Side-chain replacements in an antibody Fv against a Flavobacteriales HTH domain-containing protein

The target was an HTH domain-containing protein from Flavobacteriales, modelled with this sequence: MRIRTIQKLIDLITQENTGNAKKISVLLGISERMVYKYLQILKQDFNAPVVFCRKKNSYVYTEKGNLNLYWQKK

The starting Fv, with its heavy chain (HC) and light chain (LC) each numbered sequentially, was: VH: EVQLVESGGGLVQPGGSLRLSCAASGFTISSYSIHWVRQSPGKGLEWVARILTIRGITRYADSVKGRFTISADTSKNTAYLQMNSLRAEDTAIYYCSRADYERMFAFDYWGQGTLVTVSS VL: DIQMTQSPILLSASVGDRVTITCRASQDIHDFLAWYQQRTNGSPRLLIYSGDELHSGVPSRFSGSRSGTDFTLTISSLQPEDEADYYCQQTGNTPYTFGAGTKVEIK

Co-folded model of the target and the binder:
Amino acid sequence: MRIRTIQKLIDLITQENTGNAKKISVLLGISERMVYKYLQILKQDFNAPVVFCRKKNSYVYTEKGNLNLYWQKK
Amino acid sequence: EVQLVESGGGLVQPGGSLRLSCAASGFTISSYSIHWVRQSPGKGLEWVARILTIRGITRYADSVKGRFTISADTSKNTAYLQMNSLRAEDTAIYYCSRADYERMFAFDYWGQGTLVTVSS
Amino acid sequence: DIQMTQSPILLSASVGDRVTITCRASQDIHDFLAWYQQRTNGSPRLLIYSGDELHSGVPSRFSGSRSGTDFTLTISSLQPEDEADYYCQQTGNTPYTFGAGTKVEIK
């Protein structure tokens, strides 16, 4: 798993500006298979409510929240 | 030597309760999702519930929502399925299994199963 | 719910035969498909994950393939110990649904 790549995907989903998996593949420089793997990691391991919205042509979160990958003191 | 061992099955009347256990060894359950899957002659294999053990986040099949509760005790390396308001259609062999991203969320190890019979 | 339609239900073949089992998903599941073997009185055992990846310790006569939403499990040369029930499963979306199974019998 590449931390920079998954963070960029998280940012694109937050902006509702991913396109479909083929566009994400081009933007991130990874295979479509890897795009789907990262989306499933977000969904199954991080419990993120990610779905594809055809109207917006983007993966979106269906609930308010955020994903953070940084150390928190205390 | 990854191992999952189910226990707690038995004969119970409709409306009764049972608690199943899934004792894990050879791995730490906090690094995996733990799943319950049941198997009956009429319905084959049916996913029942899962827990993301590190955060305690759960999901259930519609057929068991409100009646079954999956939980985990990471200090005992054990997951549980509390089954309430049991019905005849819950009669099955209950397996526990694990999944993570390395096997693309396939269930790579299964226990031997424990039989639950709901009959008057 | 994603329906997994498995065929055939029953397959009878001889030792050495090439055996093919199919599984169709009712919607796109990408590569999130697993194949399991269950021998009489046994638990399910993972054979193939991600549609075509051989799980550790599984004989190389087993293989998987994908064409869109159609998935295939192949046993290149059937052995006596391969007599079992075989199940596909989608692993992408809850509920994680299984096919109804294929019983493989040796003639």

All structures and binding effects described here were computed, and it would take experiments to confirm them.

The first trial made the replacement LC G92D in CDR-L3, where the glycine backbone hydrogen-bonded to target Q40 and K43. In silico, the variant's affinity was on par with that of the starting design, which remained the reference, the best design so far. The aspartate kept the backbone bonds and added a side-chain hydrogen bond to target Q40. That bond may only have repaid the cost of stripping water from the carboxylate.

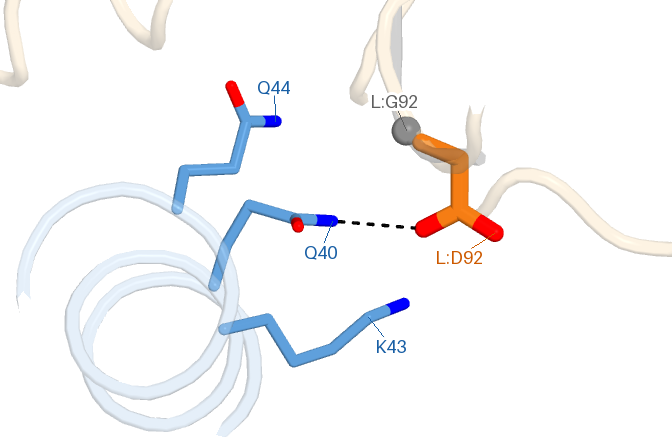
LC G92D near target Q40, K43 and Q44, with the old side chain in gray, the new one in orange and target residues in blue. Only one of the repeated predictions is pictured each time, with dashes for its possible hydrogen bonds; only those that persist from model to model count as bonds in the text.

Trial 2 paired HC I57A in CDR-H2 with LC H30I in CDR-L1. The original isoleucine had rested against target N47, and the histidine against target Y36. The predicted outcome was a loss of binding, and the pair was dropped. The variant could not be placed reliably on the target, so its contacts were unknown. Either replacement could have removed useful packing.

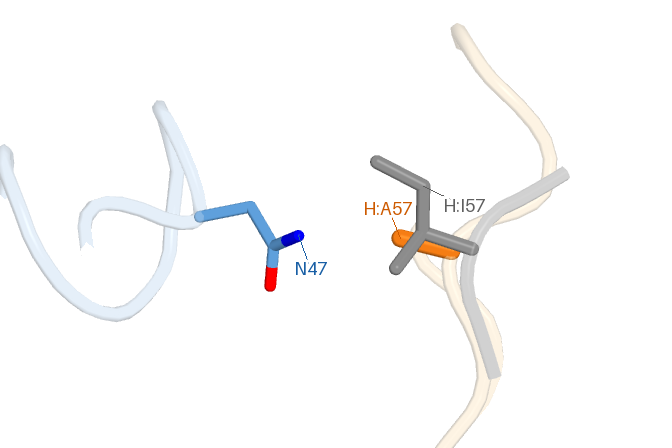
HC I57A beside target N47, with the variant superimposed on the reference pose.

Trial 3 tested HC F105Y in CDR-H3, where the phenylalanine lay against target Q40, I41, Q44 and D45. The replacement boosted predicted affinity and became part of the reference. The tyrosine no longer touched target I41, but kept the other packing and hydrogen-bonded to target D45. A ring tipped with a hydroxyl probably suited this largely polar stretch of helix, covering the glutamines while giving the carboxylate a donor.

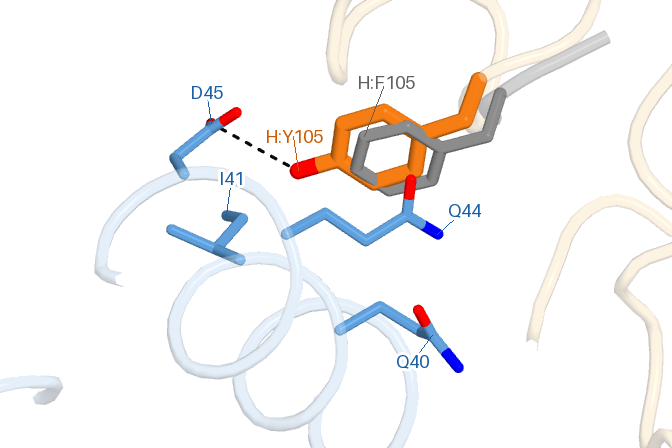
HC F105Y with target Q40, I41, Q44 and D45.

Trial 4 combined HC Y105M, LC F32Y and LC Y96N. HC Y105 had made the contacts just described, LC F32 had leaned on target Y36 and Q40, and LC Y96 had both touched and hydrogen-bonded to target Q44. For this combination, computed binding was far lower, and the reference stood. No trustworthy model of the complex emerged. Removing the rings around target Q44 was a plausible cause, although the three replacements could not be judged separately.

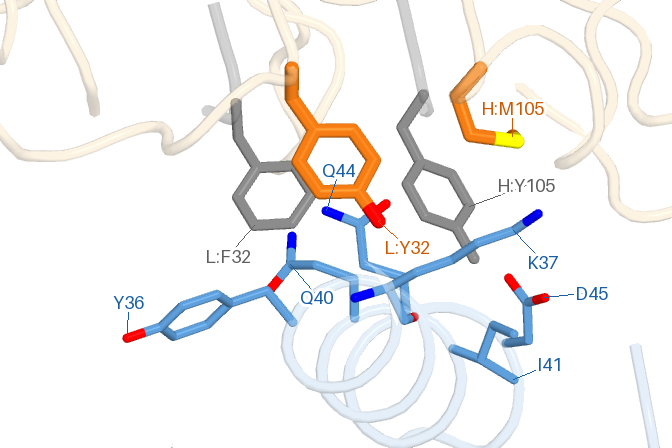
LC F32Y and HC Y105M among target residues including Y36, Q40, Q44 and D45.

Trial 5 made LC F32L alone, replacing the ring that contacted target Y36 and Q40. The variant's modelled affinity matched that of the reference, which was retained. Leucine still reached target Q40 but not Y36. Nearby, HC M104 gained contact with target Q40, while LC G92 lost its backbone bond to that residue. A smaller hydrophobic side chain apparently sufficed here, with some adjustment by its neighbours.

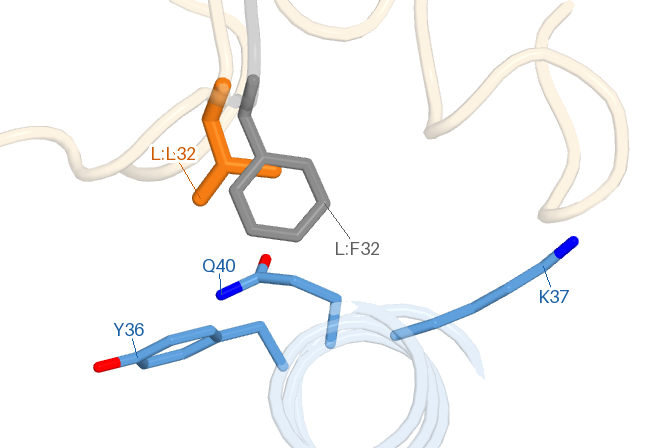
LC F32L with target Y36, K37 and Q40.

Trial 6 brought together HC Y101V, HC M104F and LC T94Y. HC Y101 had touched target I41 and HC M104 target K37, while LC T94 had no persistent partner. The computed outcome was a gain in binding, and all three were carried forward. HC V101 packed against target K37 and I41, HC F104 lay along target R33 and K37, and LC Y94 contacted and hydrogen-bonded to target Q44.

Around them, HC E102 formed a salt bridge with target K37, HC L52 reached target D45, and HC Y105 bonded to the backbone of target Q40, although LC N93 lost its hydrogen bond to target K43. The new rings may have covered the target's long side chains more fully, but no single replacement could be credited.

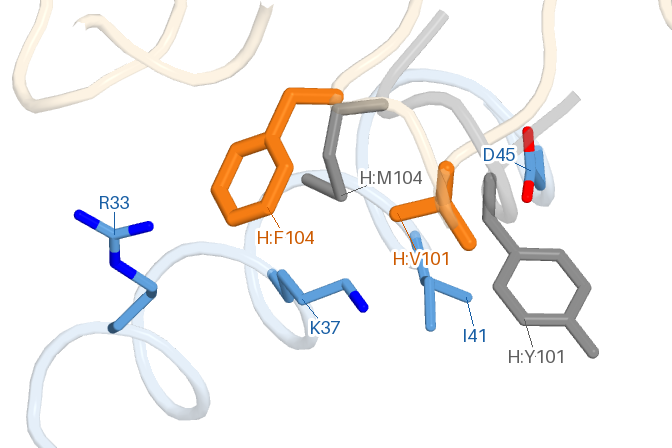
HC Y101V and HC M104F with target R33, K37, I41 and D45.

Trial 7 introduced HC V101W, HC E102M and LC S50N. The valine had contacted target K37 and I41, the glutamate had paired with target K37, and the CDR-L2 serine had hydrogen-bonded to target R33. Together the replacements severely compromised predicted affinity, and none was kept. The bound arrangement was too uncertain to interpret. Methionine could not have sustained the salt bridge, and tryptophan might have crowded the helix, but neither explanation was tested alone.

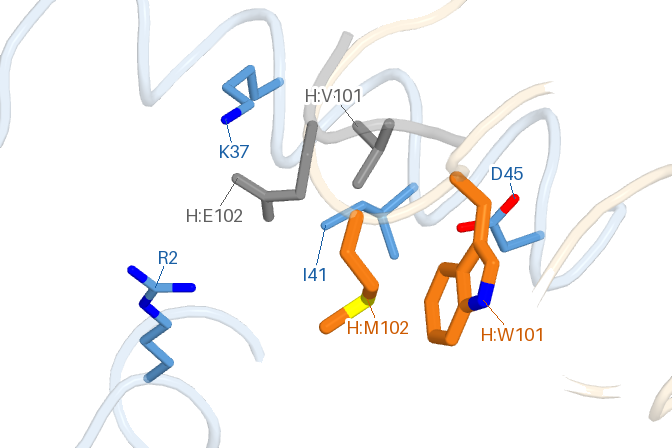
HC V101W and HC E102M overlaid on the reference pose, with target R2, K37, I41 and D45.

Trial 8 tried HC V101I, adding a carbon to the side chain that met target K37 and I41. For this replacement, predicted binding was steady, so valine stayed. Isoleucine touched the same residues, suggesting that its extra bulk found little new surface. Elsewhere, HC R55 lost its hold on target F46 and the backbone of D45, without an evident net cost.

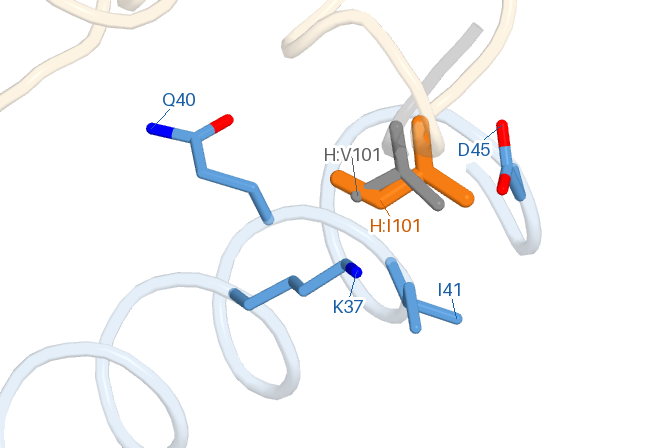
HC V101I with target K37, Q40, I41 and D45.

Trial 9 made LC D31L in CDR-L1, where the aspartate formed a salt bridge with target R33. In silico, affinity declined relative to the reference, and the leucine was discarded. It lay against the arginine but offered it no polar partner, which was the likely cost. New hydrogen bonds from LC H30 to target Y36, and from LC N93 and the LC G92 backbone to target K43, evidently did not compensate.

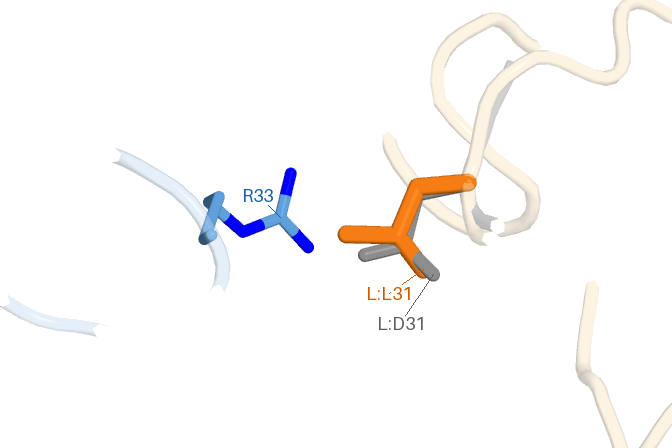
LC D31L beside target R33.

Trial 10 exchanged the same partner of target R33 through LC D31Q. The predicted outcome was no real change in binding, and the reference kept its aspartate. Glutamine packed along target R33 and hydrogen-bonded to its backbone, while HC R55 lost its bond to the backbone of target D45. Taken with the leucine result, this suggested that the position needed polarity more than charge, perhaps because LC D52 and E53 also paired with the arginine.

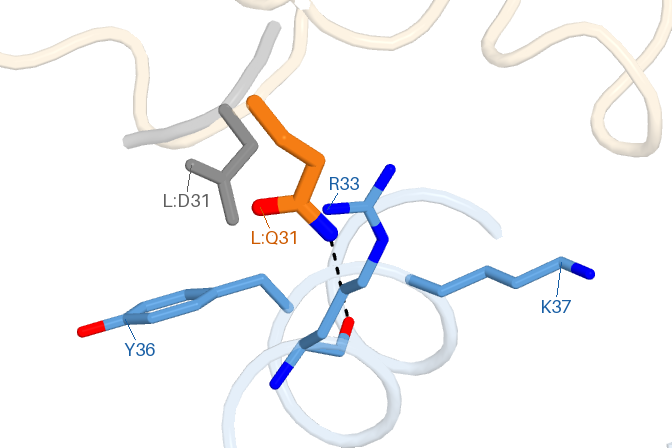
LC D31Q with target R33, Y36 and K37.

Trial 11 combined HC V101Y, a return to the starting residue, with LC G92F. The valine had touched target K37 and I41, and the glycine backbone had bonded to target Q40. The pair boosted modelled affinity and gave the new reference. HC Y101 kept the valine's contacts and extended to target M1. LC F92 preserved the backbone bond and laid its ring on target Q40, and HC Y105 gained a bond to the backbone of target I41. Broader packing probably helped, though each ring's share was unresolved.

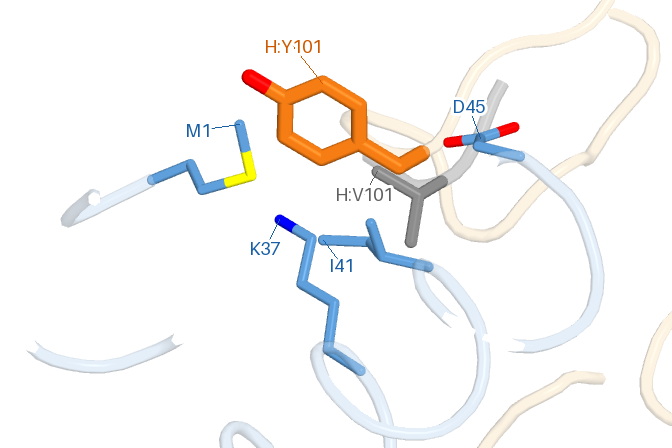
HC V101Y with target M1, K37, I41 and D45.

Trial 12 tested HC Y101P, replacing the tyrosine that spanned target M1, K37 and I41. For this variant, computed binding held steady, and the reference was unchanged. Proline touched target D45 instead, and HC Y105 lost its bond to the backbone of target I41. The contacts did not explain why so much could be given up, although proline might have compensated by stiffening the loop.

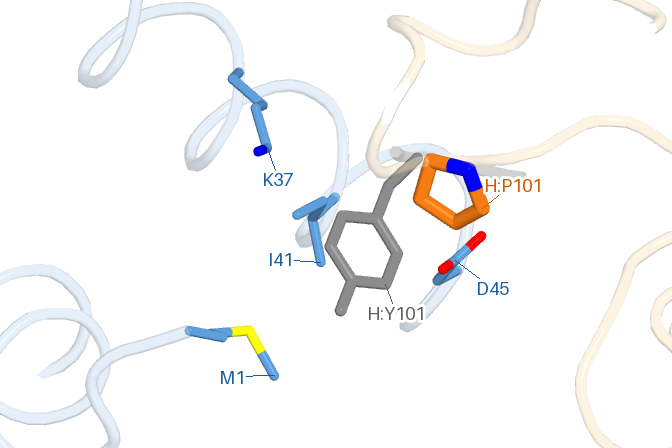
HC Y101P with target M1, K37, I41 and D45.

Trial 13 made HC T58I, at a CDR-H2 position with no lasting contact with the target. In silico, the variant's affinity improved over the reference, and it took the reference's place. The isoleucine did not engage the target either, but its neighbours did: HC R55 settled against target F46, and HC I57 against target D45 and F46. HC Y105 lost its bond to the backbone of target I41. The effect seemed indirect, perhaps through a change in how CDR-H2 was seated.

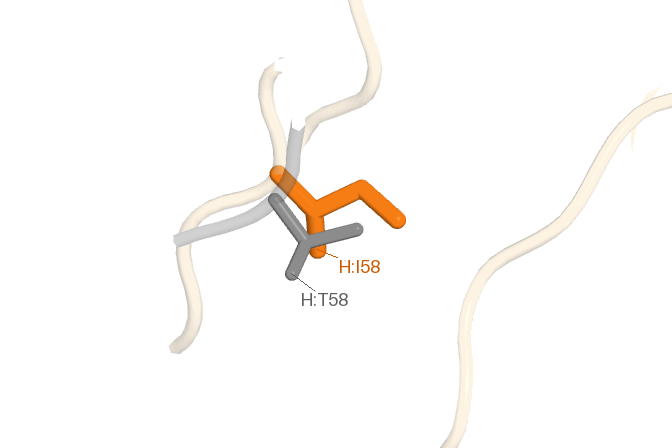
HC T58I, with no target residue near enough to be shown.

Trial 14 shortened a CDR-L1 side chain that had no regular target partner, through LC I29V. The modelled outcome was no real change in binding, and isoleucine was retained. Valine likewise stayed out of the interface, and the surrounding contacts were unchanged. The loop presumably absorbed the small loss of volume.

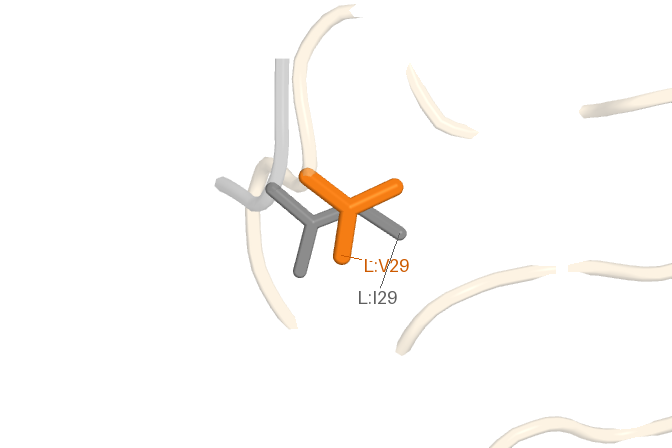
LC I29V, with no target residue close enough to appear.

Trial 15 paired HC R55V with HC R59L in CDR-H2. HC R55 had touched target F46 and hydrogen-bonded to the backbone of target D45, while HC R59 had bonded to target N47. The replacements compromised predicted affinity and were not kept. Neither new side chain held on to the target. HC I57 also came away from target D45 and F46, and LC D31 lost its salt bridge to target R33, although HC Y105 regained its bond to the backbone of target I41. The shorter, nonpolar residues probably lacked the reach and the donors for this edge of the site, but their effects were not separated.

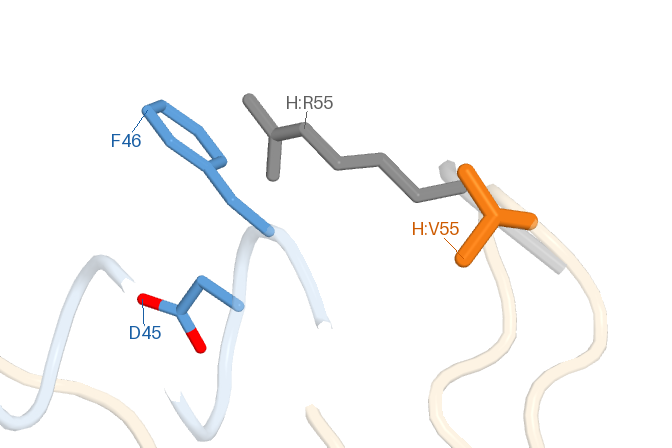
HC R55V with target D45 and F46.

The best design overall came from trial 13 and was predicted to bind far better than the start. It carried HC T58I, M104F and F105Y with LC G92F and T94Y, HC position 101 having returned to tyrosine.

Its sequence was: VH: EVQLVESGGGLVQPGGSLRLSCAASGFTISSYSIHWVRQSPGKGLEWVARILTIRGIIRYADSVKGRFTISADTSKNTAYLQMNSLRAEDTAIYYCSRADYERFYAFDYWGQGTLVTVSS VL: DIQMTQSPILLSASVGDRVTITCRASQDIHDFLAWYQQRTNGSPRLLIYSGDELHSGVPSRFSGSRSGTDFTLTISSLQPEDEADYYCQQTFNYPYTFGAGTKVEIK

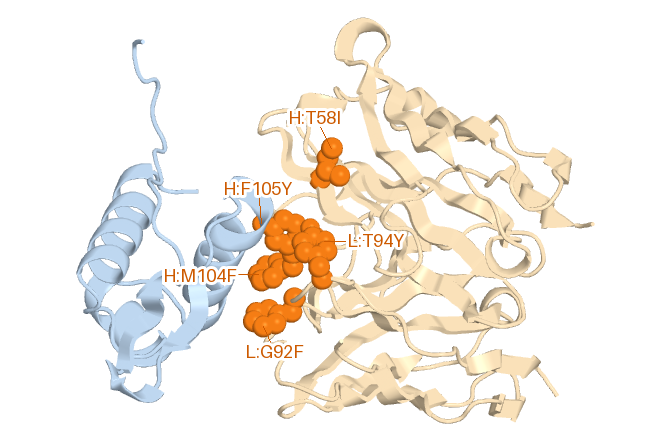
The whole final complex, with the target in pale blue, the binder in pale orange and side chains that differ from the start as orange spheres.

Against this target, the predictions favored aromatic side chains over the helical surface from R33 to D45, with hydroxyls where polar partners lay within reach. The clearest case was tyrosine at HC 105, facing target D45. LC Y94 and Y96 and the backbone of LC T91 converged on target Q44, LC F92 covered target Q40, and HC F104 lay along target R33 and K37, although the rings at LC 92, LC 94 and HC 104 were tested only in combinations. The target's basic residues were met by acidic or polar ones: aspartate or glutamine at LC 31, with LC D52 and E53, for R33, and HC E102 for K37. Near target D45 to N47, the models favored keeping HC R55, I57 and R59, supported by isoleucine at HC 58.

HC 101 tolerated varied shapes, and LC 32 accepted leucine. The predictions argued against leucine at LC 31, and against combinations that removed the rings around target Q44, the polar partners of target R33 and K37, the original packing at HC 57 and LC 30, or the arginines at HC 55 and 59.